User: The target is a haloacid dehalogenase-like hydrolase from Treponema.

Target sequence: MKQYTSYLFDMGSTLLEFHNSKWNESEILKNGHKRMTSHISGIYGQSIADKIDKEVILPWYDYVEKERKIKRLEYRICEALFLKFGELGIHISYNEIIEILKKDYLDFYNYAHPNEGVIDCLKFLKEKKCKIGVVSNIMYPKEIYLEIFKREGLDLFIDNYTFSYENTYMKPHSSIFLRALMSLNAKISETLMVGDNEKVDVIGAKAVGLKTCLYDKDKKYKQHQADFYINNFMELIDN

Starting minibinder: MPKILDLSKYKGKRIIVGPEIVAYEYDPETKEYYYILVYVVLKLDKEGYIIDLSLIEKVVPESEFPEEYLEPSVIVIVE

Backbone model:
């Protein structure tokens, strides 16, 4: 495979696997919701928890289901929680907001692990002095994901994180890719975008002139428009 | 296929790239749909690195939406 001087990686289903194939996703999400509301109730009482749930959490879930991918904007969940708790007479800290949201995300947070070959690949690229960035659509605060990168030993290889929660528009909008390139001080022509989603990662990055690699560990794509195709991360560094 | 952006043509320049459609919504006050368009404003140094990036959002009623907005363009800003 052609060598590049910089690499942009998607996070979910690319660097990190968040989903156990044996899960019922509906049940996992329901359990997260219950953990979160129970946590709020345990600290602030049931009346507060019910109001936060009705007026912030449930509208947030509805936005994620119906609007998020259409508008390409992340819901400002941290700000919404802060403001609603404030209306209820509670000055909630940012750290407590993170803990509340982590209860919702806990199953994914605990399951998250590097895909096969990721660590060795990133180590090789760093030894070659390549610039390494992450470009990810995230609906939770970045701190939750940065904890995972540190826990799994990946943070040492990453030069920059560009997250949709911190960026105005999510992939496949051109601005998130261009911001990632700017933050890495990297040229488009010397950068490879690696991701698992044809529409979001491959087509999105191609539109801004990036070369693309589709990572397809489960061989689910029969057709694609990526410049390169891999199902094992070590293929990125094969000659 | 969308047009591929070639930044090498714009070294040392400030450019506007877009638009990209990010929303199509109903306005109950005007009783018509509108588009939200986003442009990316870039400043490139003489070596072709991106040194500044900002966004411009524009609301366009459906009745005023030109078909050429379906394909993004590049506009050079004279400084």
């Amino acid at each position: 495979m052609k060598q590049y001087t910089s690499y942009l990686f998607d996070m979910g289903s690319t660097l990190l696997e968040f989903h156990n194939s044996k899960w019922n996703e509906s049940e996992i999400l329901k359990n997260g919701h219950k953990r979160m509301t129970s946590h709020i109730s345990g600290i602030y009482g049931q009346s507060i928890a019910d109001k936060i749930d009705k007026e912030v959490i449930l509208p947030w879930y509805d936005y994620v289901e119906k609007e998020r991918k259409i508008k390409r904007l992340e819901y400002r969940i941290c700000e919404a929680l802060f403001l609603k708790f404030g209306e209820l007479g509670i000055h909630i800290s940012y750290n407590e907001i993170i803990e509340i949201l982590k209860k919702d995300y806990l199953d994914f947070y605990n399951y998250a692990h590097p895909n096969e070959g990721v660590i060795d690949c990133l180590k090789f690229l760093k030894e070659k002095k390549c610039k390494i960035g992450v470009v990810s659509n995230i609906m939770y605060p970045k701190e939750i994901y940065l904890e995972i990168f540190k826990r799994e030993g990946l943070d040492l290889f990453i030069d920059n994180y560009t997250f949709s929660y911190e960026n105005t528009y999510m992939k496949p909008h051109s601005s998130i890719f261009l911001r990632a390139l700017m933050s890495l001080n990297a040229k488009i022509s010397e950068t490879l975008m690696v991701g698992d989603n044809e529409k979001v990662d491959v087509i999105g990055a191609k539109a801004v002139g990036l070369k693309t690699c589709l990572y397809d560990k489960d061989k689910k794509y029969k057709q694609h428009q990526a410049d390169f195709y891999i199902n094992n991360f070590m293929e990125l560094i094969d000659n | 296929m969308p047009k591929i952006l070639d930044l090498s043509k714009y070294k040392g320049k400030r450019i506007i790239v877009g638009p990209e459609i990010v929303a199509y919504e109903y306005d109950p006050e005007t009783k018509e749909y509108y588009y939200i368009l986003v442009y990316v404003v870039l400043k490139l140094d003489k070596e072709g690195y991106i040194i500044d990036l900002s966004l411009i959002e524009k609301v366009v009623p459906e009745s005023e939406f030109p078909e050429e907005y379906l394909e993004p363009s590049v506009i050079v800003i004279v400084e």

Expert: All structures and binding effects here are computational predictions, not experimental measurements.

User: What does I4A/E20Y do to the binder?

Expert: The binder's loop residue Ile4 only grazes the target's Lys206, Ala207 and Gly209. Its Glu20, on strand 2, packs against the target's His173 and Ser174 and hydrogen-bonds to Ser174, including its backbone. The pair is a large predicted loss, with no reliable binding pose. A bulky tyrosine probably cannot reproduce the carboxylate's hydrogen bonds, though I4A may contribute.

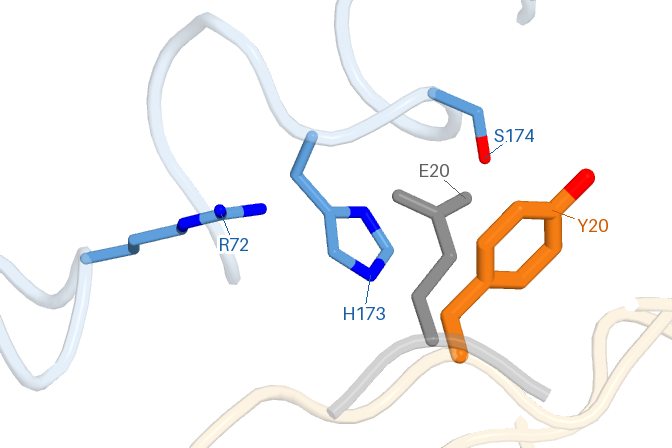
E20Y, overlaid on the earlier pose, near the target's Arg72, His173 and Ser174, with the old side chain gray, the new one orange and target residues blue. Here and below, any dashes link polar atoms that lie close in one sampled model; the text goes by what most predictions agree on, which may be fewer bonds.

User: And M1W/E57W?

Expert: The binder's Met1 rests on the target's Gln225, while Glu57, on strand 4, packs against and hydrogen-bonds to the target's Tyr169. This design underperforms badly in silico and cannot be placed with confidence. Tryptophan at 57 would remove a hydrogen-bond acceptor and add bulk, but either mutation could be responsible.

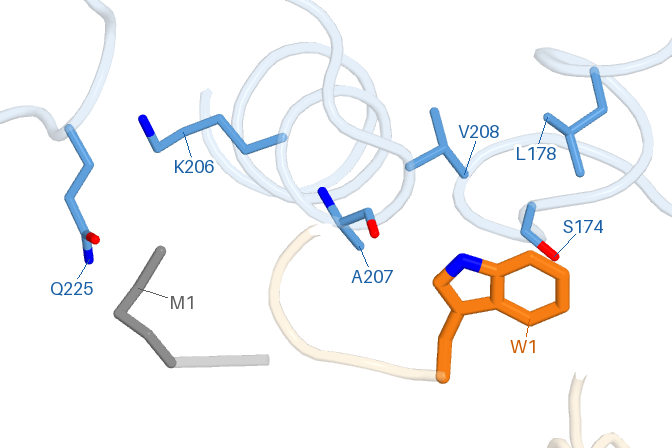
M1W, overlaid on the earlier pose, with target residues including Lys206, Ala207 and Gln225.

User: What about E20Q/E47P?

Expert: Binder Glu20 holds the target's Ser174, and the loop backbone at binder Glu47 hydrogen-bonds to the target's Lys187. The calculation strongly disfavors the pair and yields no dependable pose. Glutamine keeps glutamate's shape but loses its charge, while proline removes the backbone NH and restricts the loop. Either could disrupt the polar contacts.

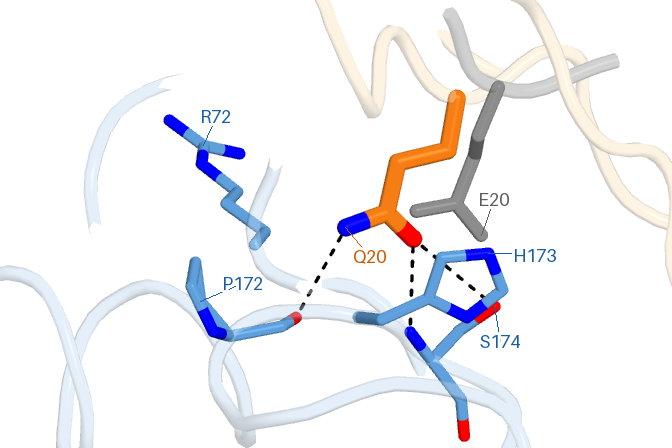
E20Q with the target's Arg72, Pro172, His173 and Ser174.

User: How does K11P/I36K fare?

Expert: Neither the binder's loop residue Lys11 nor its Ile36, on strand 3, makes a lasting target contact. The design outperforms the start in silico and becomes the reference, so both mutations carry forward. Pro11 stays off the target, Lys36 just brushes the target's Tyr169, and binder Met1 loses its packing on Gln225. These contacts do not explain the gain; a stiffer loop or a more polar binder surface might.

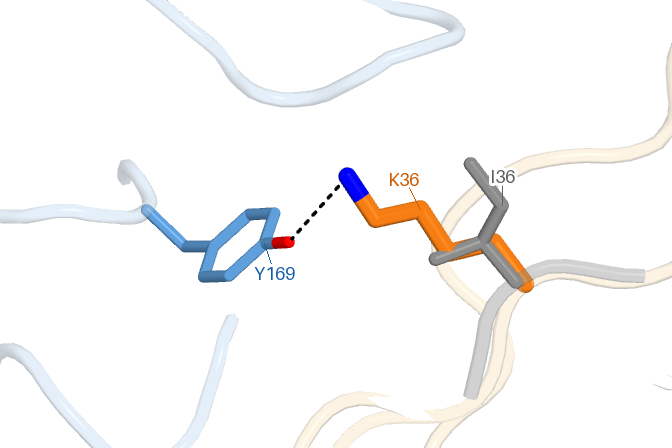
I36K with the target's Tyr169.

User: What happens with I4Q/L7T?

Expert: Binder Ile4 lightly touches the target's Lys206, Ala207 and Gly209, and Leu7, in the same loop, packs on the target's Ile188. The result is essentially level by the score, so the reference stays. Gln4 only grazes Gly209 and Thr7 only grazes Ile188, but binder Leu5 now packs on Ile188. That may compensate, letting this edge tolerate polar residues.

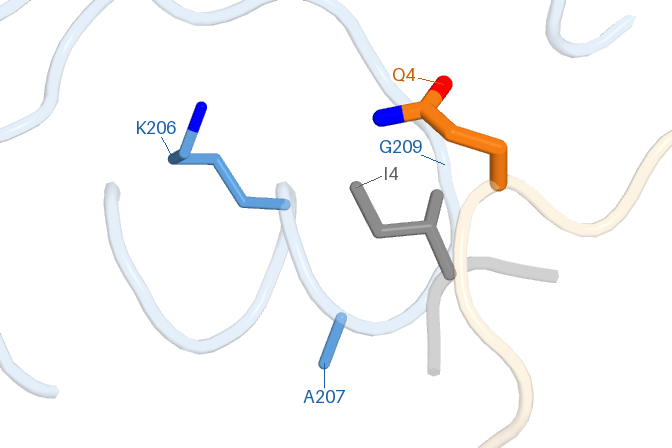
I4Q with the target's Lys206, Ala207 and Gly209.

User: And L5V/V38N?

Expert: In the reference, binder Leu5 packs on the target's Leu178 and Val208 and forms a backbone-to-backbone hydrogen bond with Ala207. Binder Val38, on strand 3, lies against the target's Tyr169 and His173. The combination is computed to be unfavorable. Val5 barely reaches Ala207, Val208 and Gly209. Asn38 hydrogen-bonds to Tyr169 and His173 and still packs on Tyr169, but binder Glu57 loses its hold on that tyrosine. Binder Glu20 trades a hydrogen bond to His173 for a salt bridge with the target's Arg72. The new polar contacts apparently do not repay what is lost.

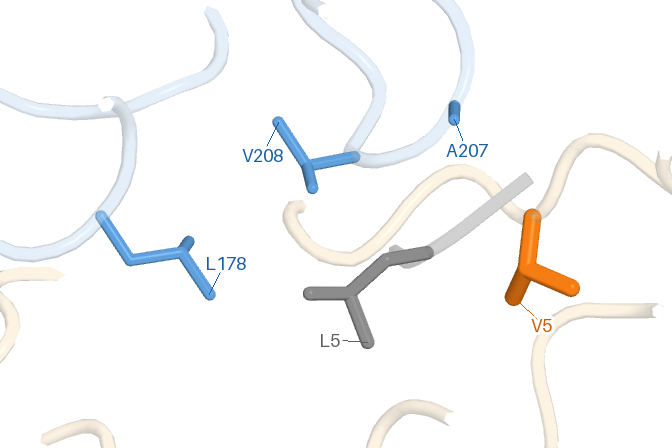
L5V with the target's Leu178, Ala207 and Val208.

User: What does E20Q/V40L give?

Expert: Binder Glu20 hydrogen-bonds to the target's His173 and Ser174, and Val40, on strand 3, packs on the target's helical Ser175 and Leu178. The design is far inferior by the score, and its placement is uncertain. Leucine may crowd the helix, but this second loss involving Gln20 also suggests that the negative charge matters.

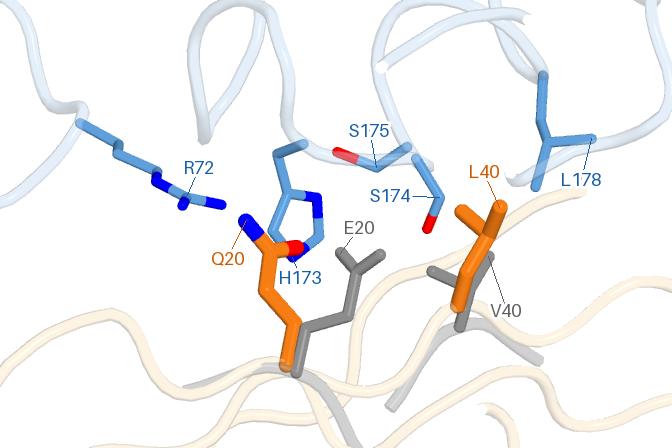
E20Q/V40L, overlaid on the earlier pose, with the target's Arg72, His173, Ser174, Ser175 and Leu178.

User: How about E25D/V38I?

Expert: The binder's Glu25, on strand 2, forms a salt bridge with the target's Lys71, and its Val38 sits against Tyr169 and His173. A large predicted loss follows. Asp25 keeps the salt bridge and Ile38 keeps both packing partners, while binder Glu57 stops packing on Tyr169. As with Asn38, replacing the valine may disturb the fit around that ring, although so small a contact change hardly explains the size of the loss.

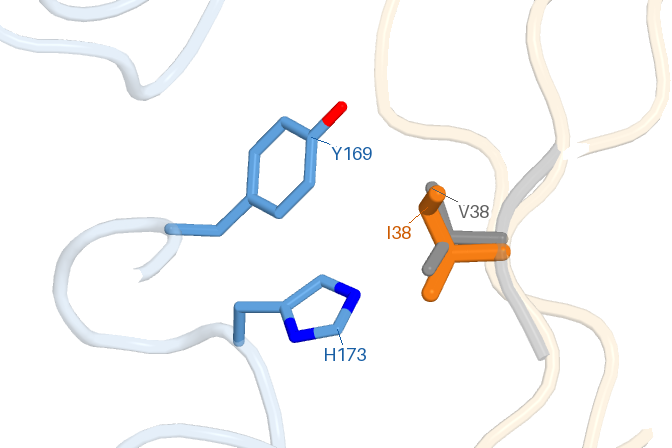
V38I with the target's Tyr169 and His173.

User: What of K36I/L44K?

Expert: Both lie on binder strand 3, where Lys36 skims the target's Tyr169 and Leu44 has no consistent target contact. The pair is strongly disfavored by the calculation, with no trustworthy pose. The starting design docks with Ile36, so suspicion leans toward Lys44, perhaps through an effect on the binder's fold. The contacts offer no explanation.

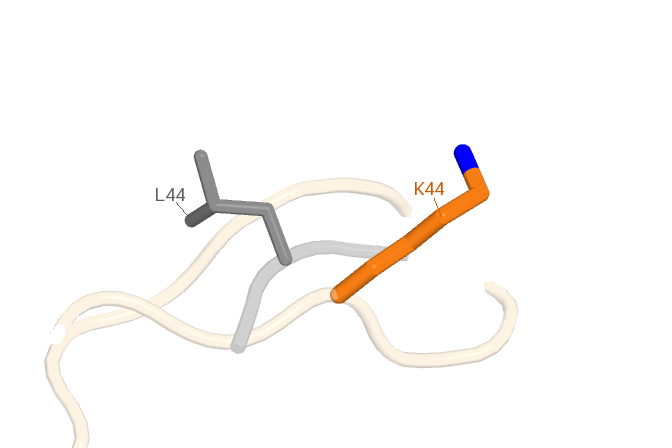
L44K, overlaid on the earlier pose, with no target residue close enough to draw.

User: And L5Y/L42R?

Expert: Binder Leu5 packs on the target's Leu178 and Val208, and Leu42, on strand 3, also meets Leu178. In silico the design falls far below the reference and finds no convincing pose. Arginine would bring a charge onto a hydrophobic patch, and tyrosine may fit it poorly; their effects cannot be separated.

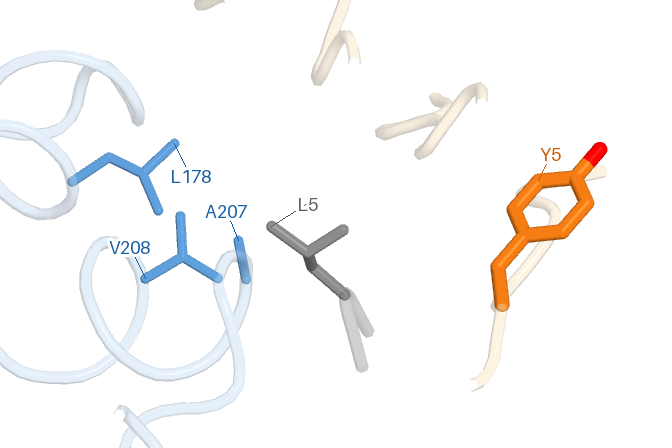
L5Y, overlaid on the earlier pose, with the target's Leu178, Ala207 and Val208.

User: What does E20R/I50L do?

Expert: Binder Glu20 bonds to the target's His173 and Ser174, while the binder's loop residue Ile50 packs on the target's Leu178 and Met182. This is computed to be highly unfavorable, leaving the pose unresolved. Arginine replaces a hydrogen-bond acceptor with a donor and puts positive charge near the target's Arg72. That seems the likelier cause, though leucine's different branching could also matter.

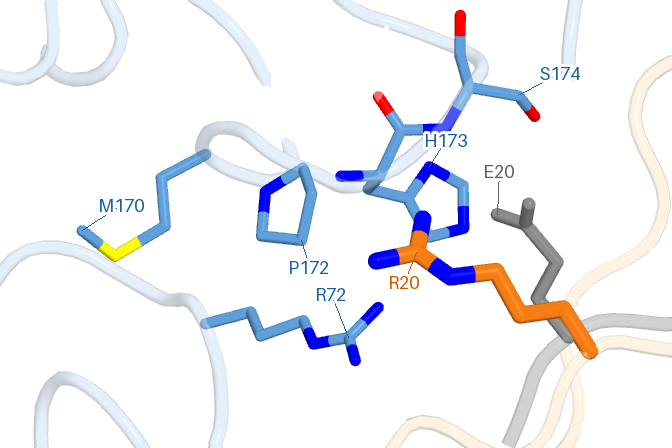
E20R, overlaid on the earlier pose, with target residues including Arg72, His173 and Ser174.

User: How does I50V/I51Y compare?

Expert: Binder Ile50 covers the target's Leu178 and Met182, and Ile51, on strand 4, makes only glancing contact with Met182. The design underperforms by a wide margin in silico, without a credible pose. Valine, like leucine, may not match isoleucine's fit against the helix, or the tyrosine ring may be hard to accommodate.

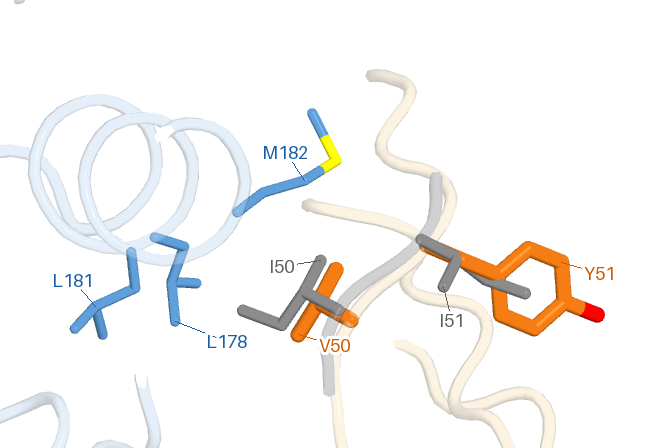
I50V/I51Y with the target's Leu178, Leu181 and Met182.

User: What about I21V/L55F?

Expert: The binder's Ile21, on strand 2, brushes the target's Arg72, and its Leu55, on strand 4, packs on the target's Thr168 and Tyr169. The calculation heavily disfavors this pair. Val21 still brushes Arg72, but Phe55 packs on the target's Ser175 instead of leucine's partners. The binder also loses Glu20's packing on Ser174, Glu57's packing on Tyr169 and Glu47's backbone bond to Lys187. The ring plausibly does not fit leucine's place and shifts the wider interface.

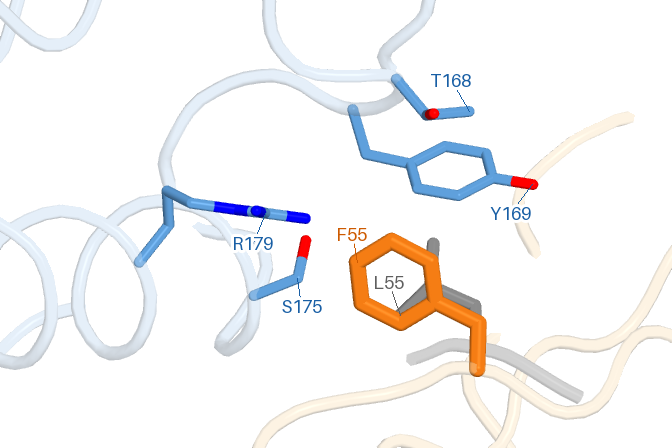
L55F with the target's Thr168, Tyr169, Ser175 and Arg179.

User: And Y49H/E57W?

Expert: The binder's loop residue Tyr49 lies across the target's Asn185, Ala186 and Lys187, and its Glu57 hydrogen-bonds to Tyr169. The outcome is a steep predicted loss with no settled pose. Histidine offers a smaller ring to the target loop, and Trp57 again removes the carboxylate, so either may contribute.

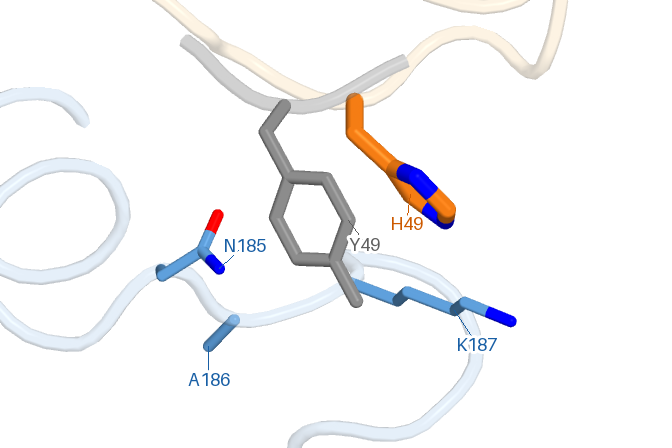
Y49H with the target's Asn185, Ala186 and Lys187.

User: What happens with Y49N/E57Y?

Expert: The same binder contacts are involved: Tyr49 on the target's Asn185 to Lys187, and Glu57 on Tyr169. By the score this design is much inferior, and no pose is well supported. Asparagine gives up the aromatic surface entirely. Every design with an aromatic residue at 57 fares poorly, suggesting that a ring cannot replace glutamate there, though none tests it alone.

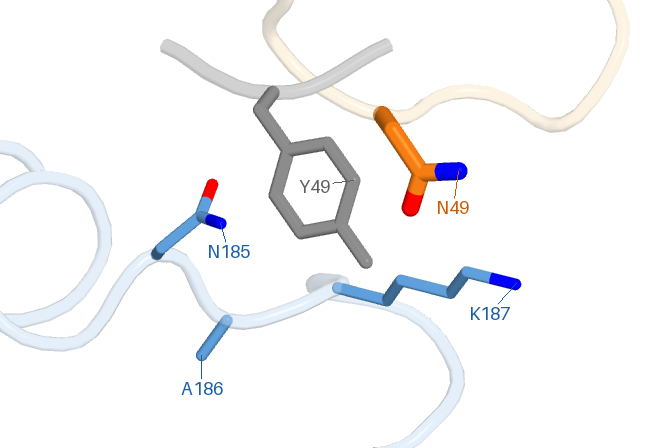
Y49N with the target's Asn185, Ala186 and Lys187.

User: How does L5N/E20I fare?

Expert: Binder Leu5 makes hydrophobic contact with the target's Leu178 and Val208, and binder Glu20 hydrogen-bonds to His173 and Ser174. The pair is computed to be very unfavorable and gives no reliable placement. Each mutation probably mismatches its surroundings: asparagine is polar against a nonpolar patch, and isoleucine's side chain cannot form hydrogen bonds.

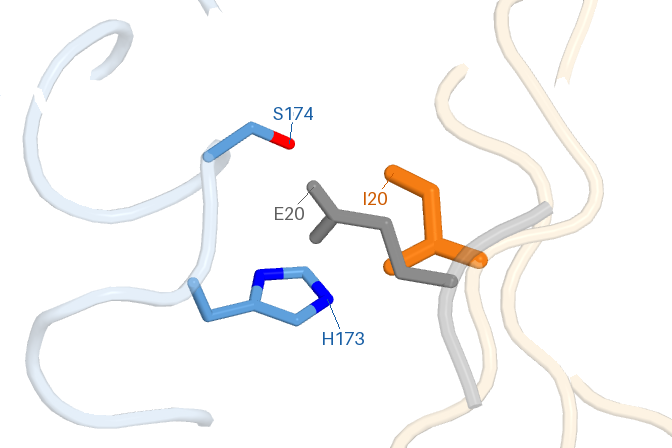
E20I, overlaid on the earlier pose, with the target's His173 and Ser174.

User: What does I16E/P66K do?

Expert: Neither binder Ile16, on strand 1, nor Pro66, in a loop, contacts the target persistently. The design is a large predicted gain and becomes the reference. Glu16 and Lys66 also stay off the target, but the binder's N-terminal segment rearranges. Met1 now packs on the target's Gln225, Pro2 on Ile203 and Ile4 on Lys206, while Leu5 leaves Val208 and Leu7 leaves Ile188. Binder Glu20 loses its hydrogen bond to His173. The effect is presumably indirect, perhaps through the binder's own conformation, and neither mutation can be credited alone.

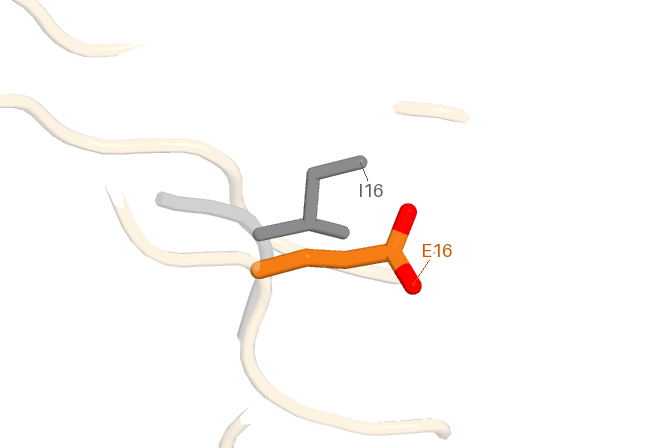
I16E, with no target residue close enough to draw.

User: Which design is best overall, and what does this target want from a binder?

Expert: The best carries K11P/I16E/I36K/P66K and is far superior to the start by the score, with a confidently predicted interface.

Final sequence: MPKILDLSKYPGKRIEVGPEIVAYEYDPETKEYYYKLVYVVLKLDKEGYIIDLSLIEKVVPESEFKEEYLEPSVIVIVE

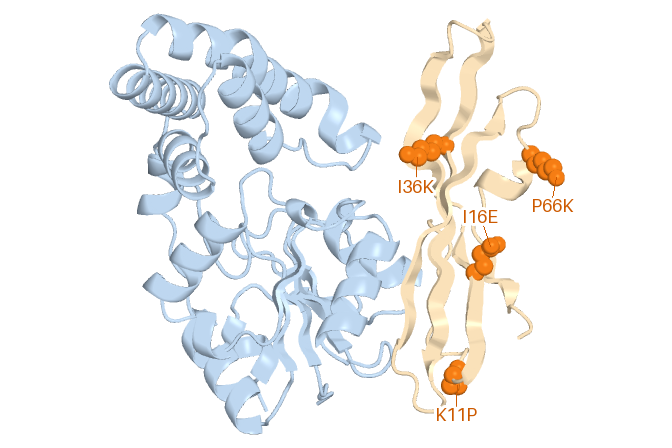
The final complex, with the target pale blue, the binder pale orange and side chains that differ from the start as orange spheres.

The predictions favor keeping the central contacts, though paired mutations leave individual roles uncertain. Binder position 20 appears to need glutamate, which in the final model hydrogen-bonds to the target's Ser174 and forms a salt bridge with Arg72. Binder Glu25 pairs with the target's Lys71. The target's Tyr169 suits compact aliphatic neighbors, the binder's Val22, Val38 and Leu55, together with a hydrogen bond from Glu57.

The target helix bearing Ser175, Leu178 and Met182 favors closely fitting hydrophobic side chains, supplied by the binder's Val40, Leu42, Ile50 and Leu53. The following target loop takes the broad ring of binder Tyr49 and a backbone hydrogen bond from Glu47 to Lys187. The binder's N-terminal segment looks more adaptable, ending with backbone bonds from Leu5 to the target's Ala207 and from Leu7 to Val208, although every design replacing Leu5 is disfavored.

The calculations argue against removing the charge at binder position 20, placing aromatics at 55 or 57, shrinking Tyr49, putting charge against the target's Leu178, or assuming that conservative swaps at 38, 40 and 50 are harmless. They favor keeping Leu44 and seeking gains at the binder's periphery, where proline at 11, glutamate at 16 and lysines at 36 and 66 accompany the predicted improvements.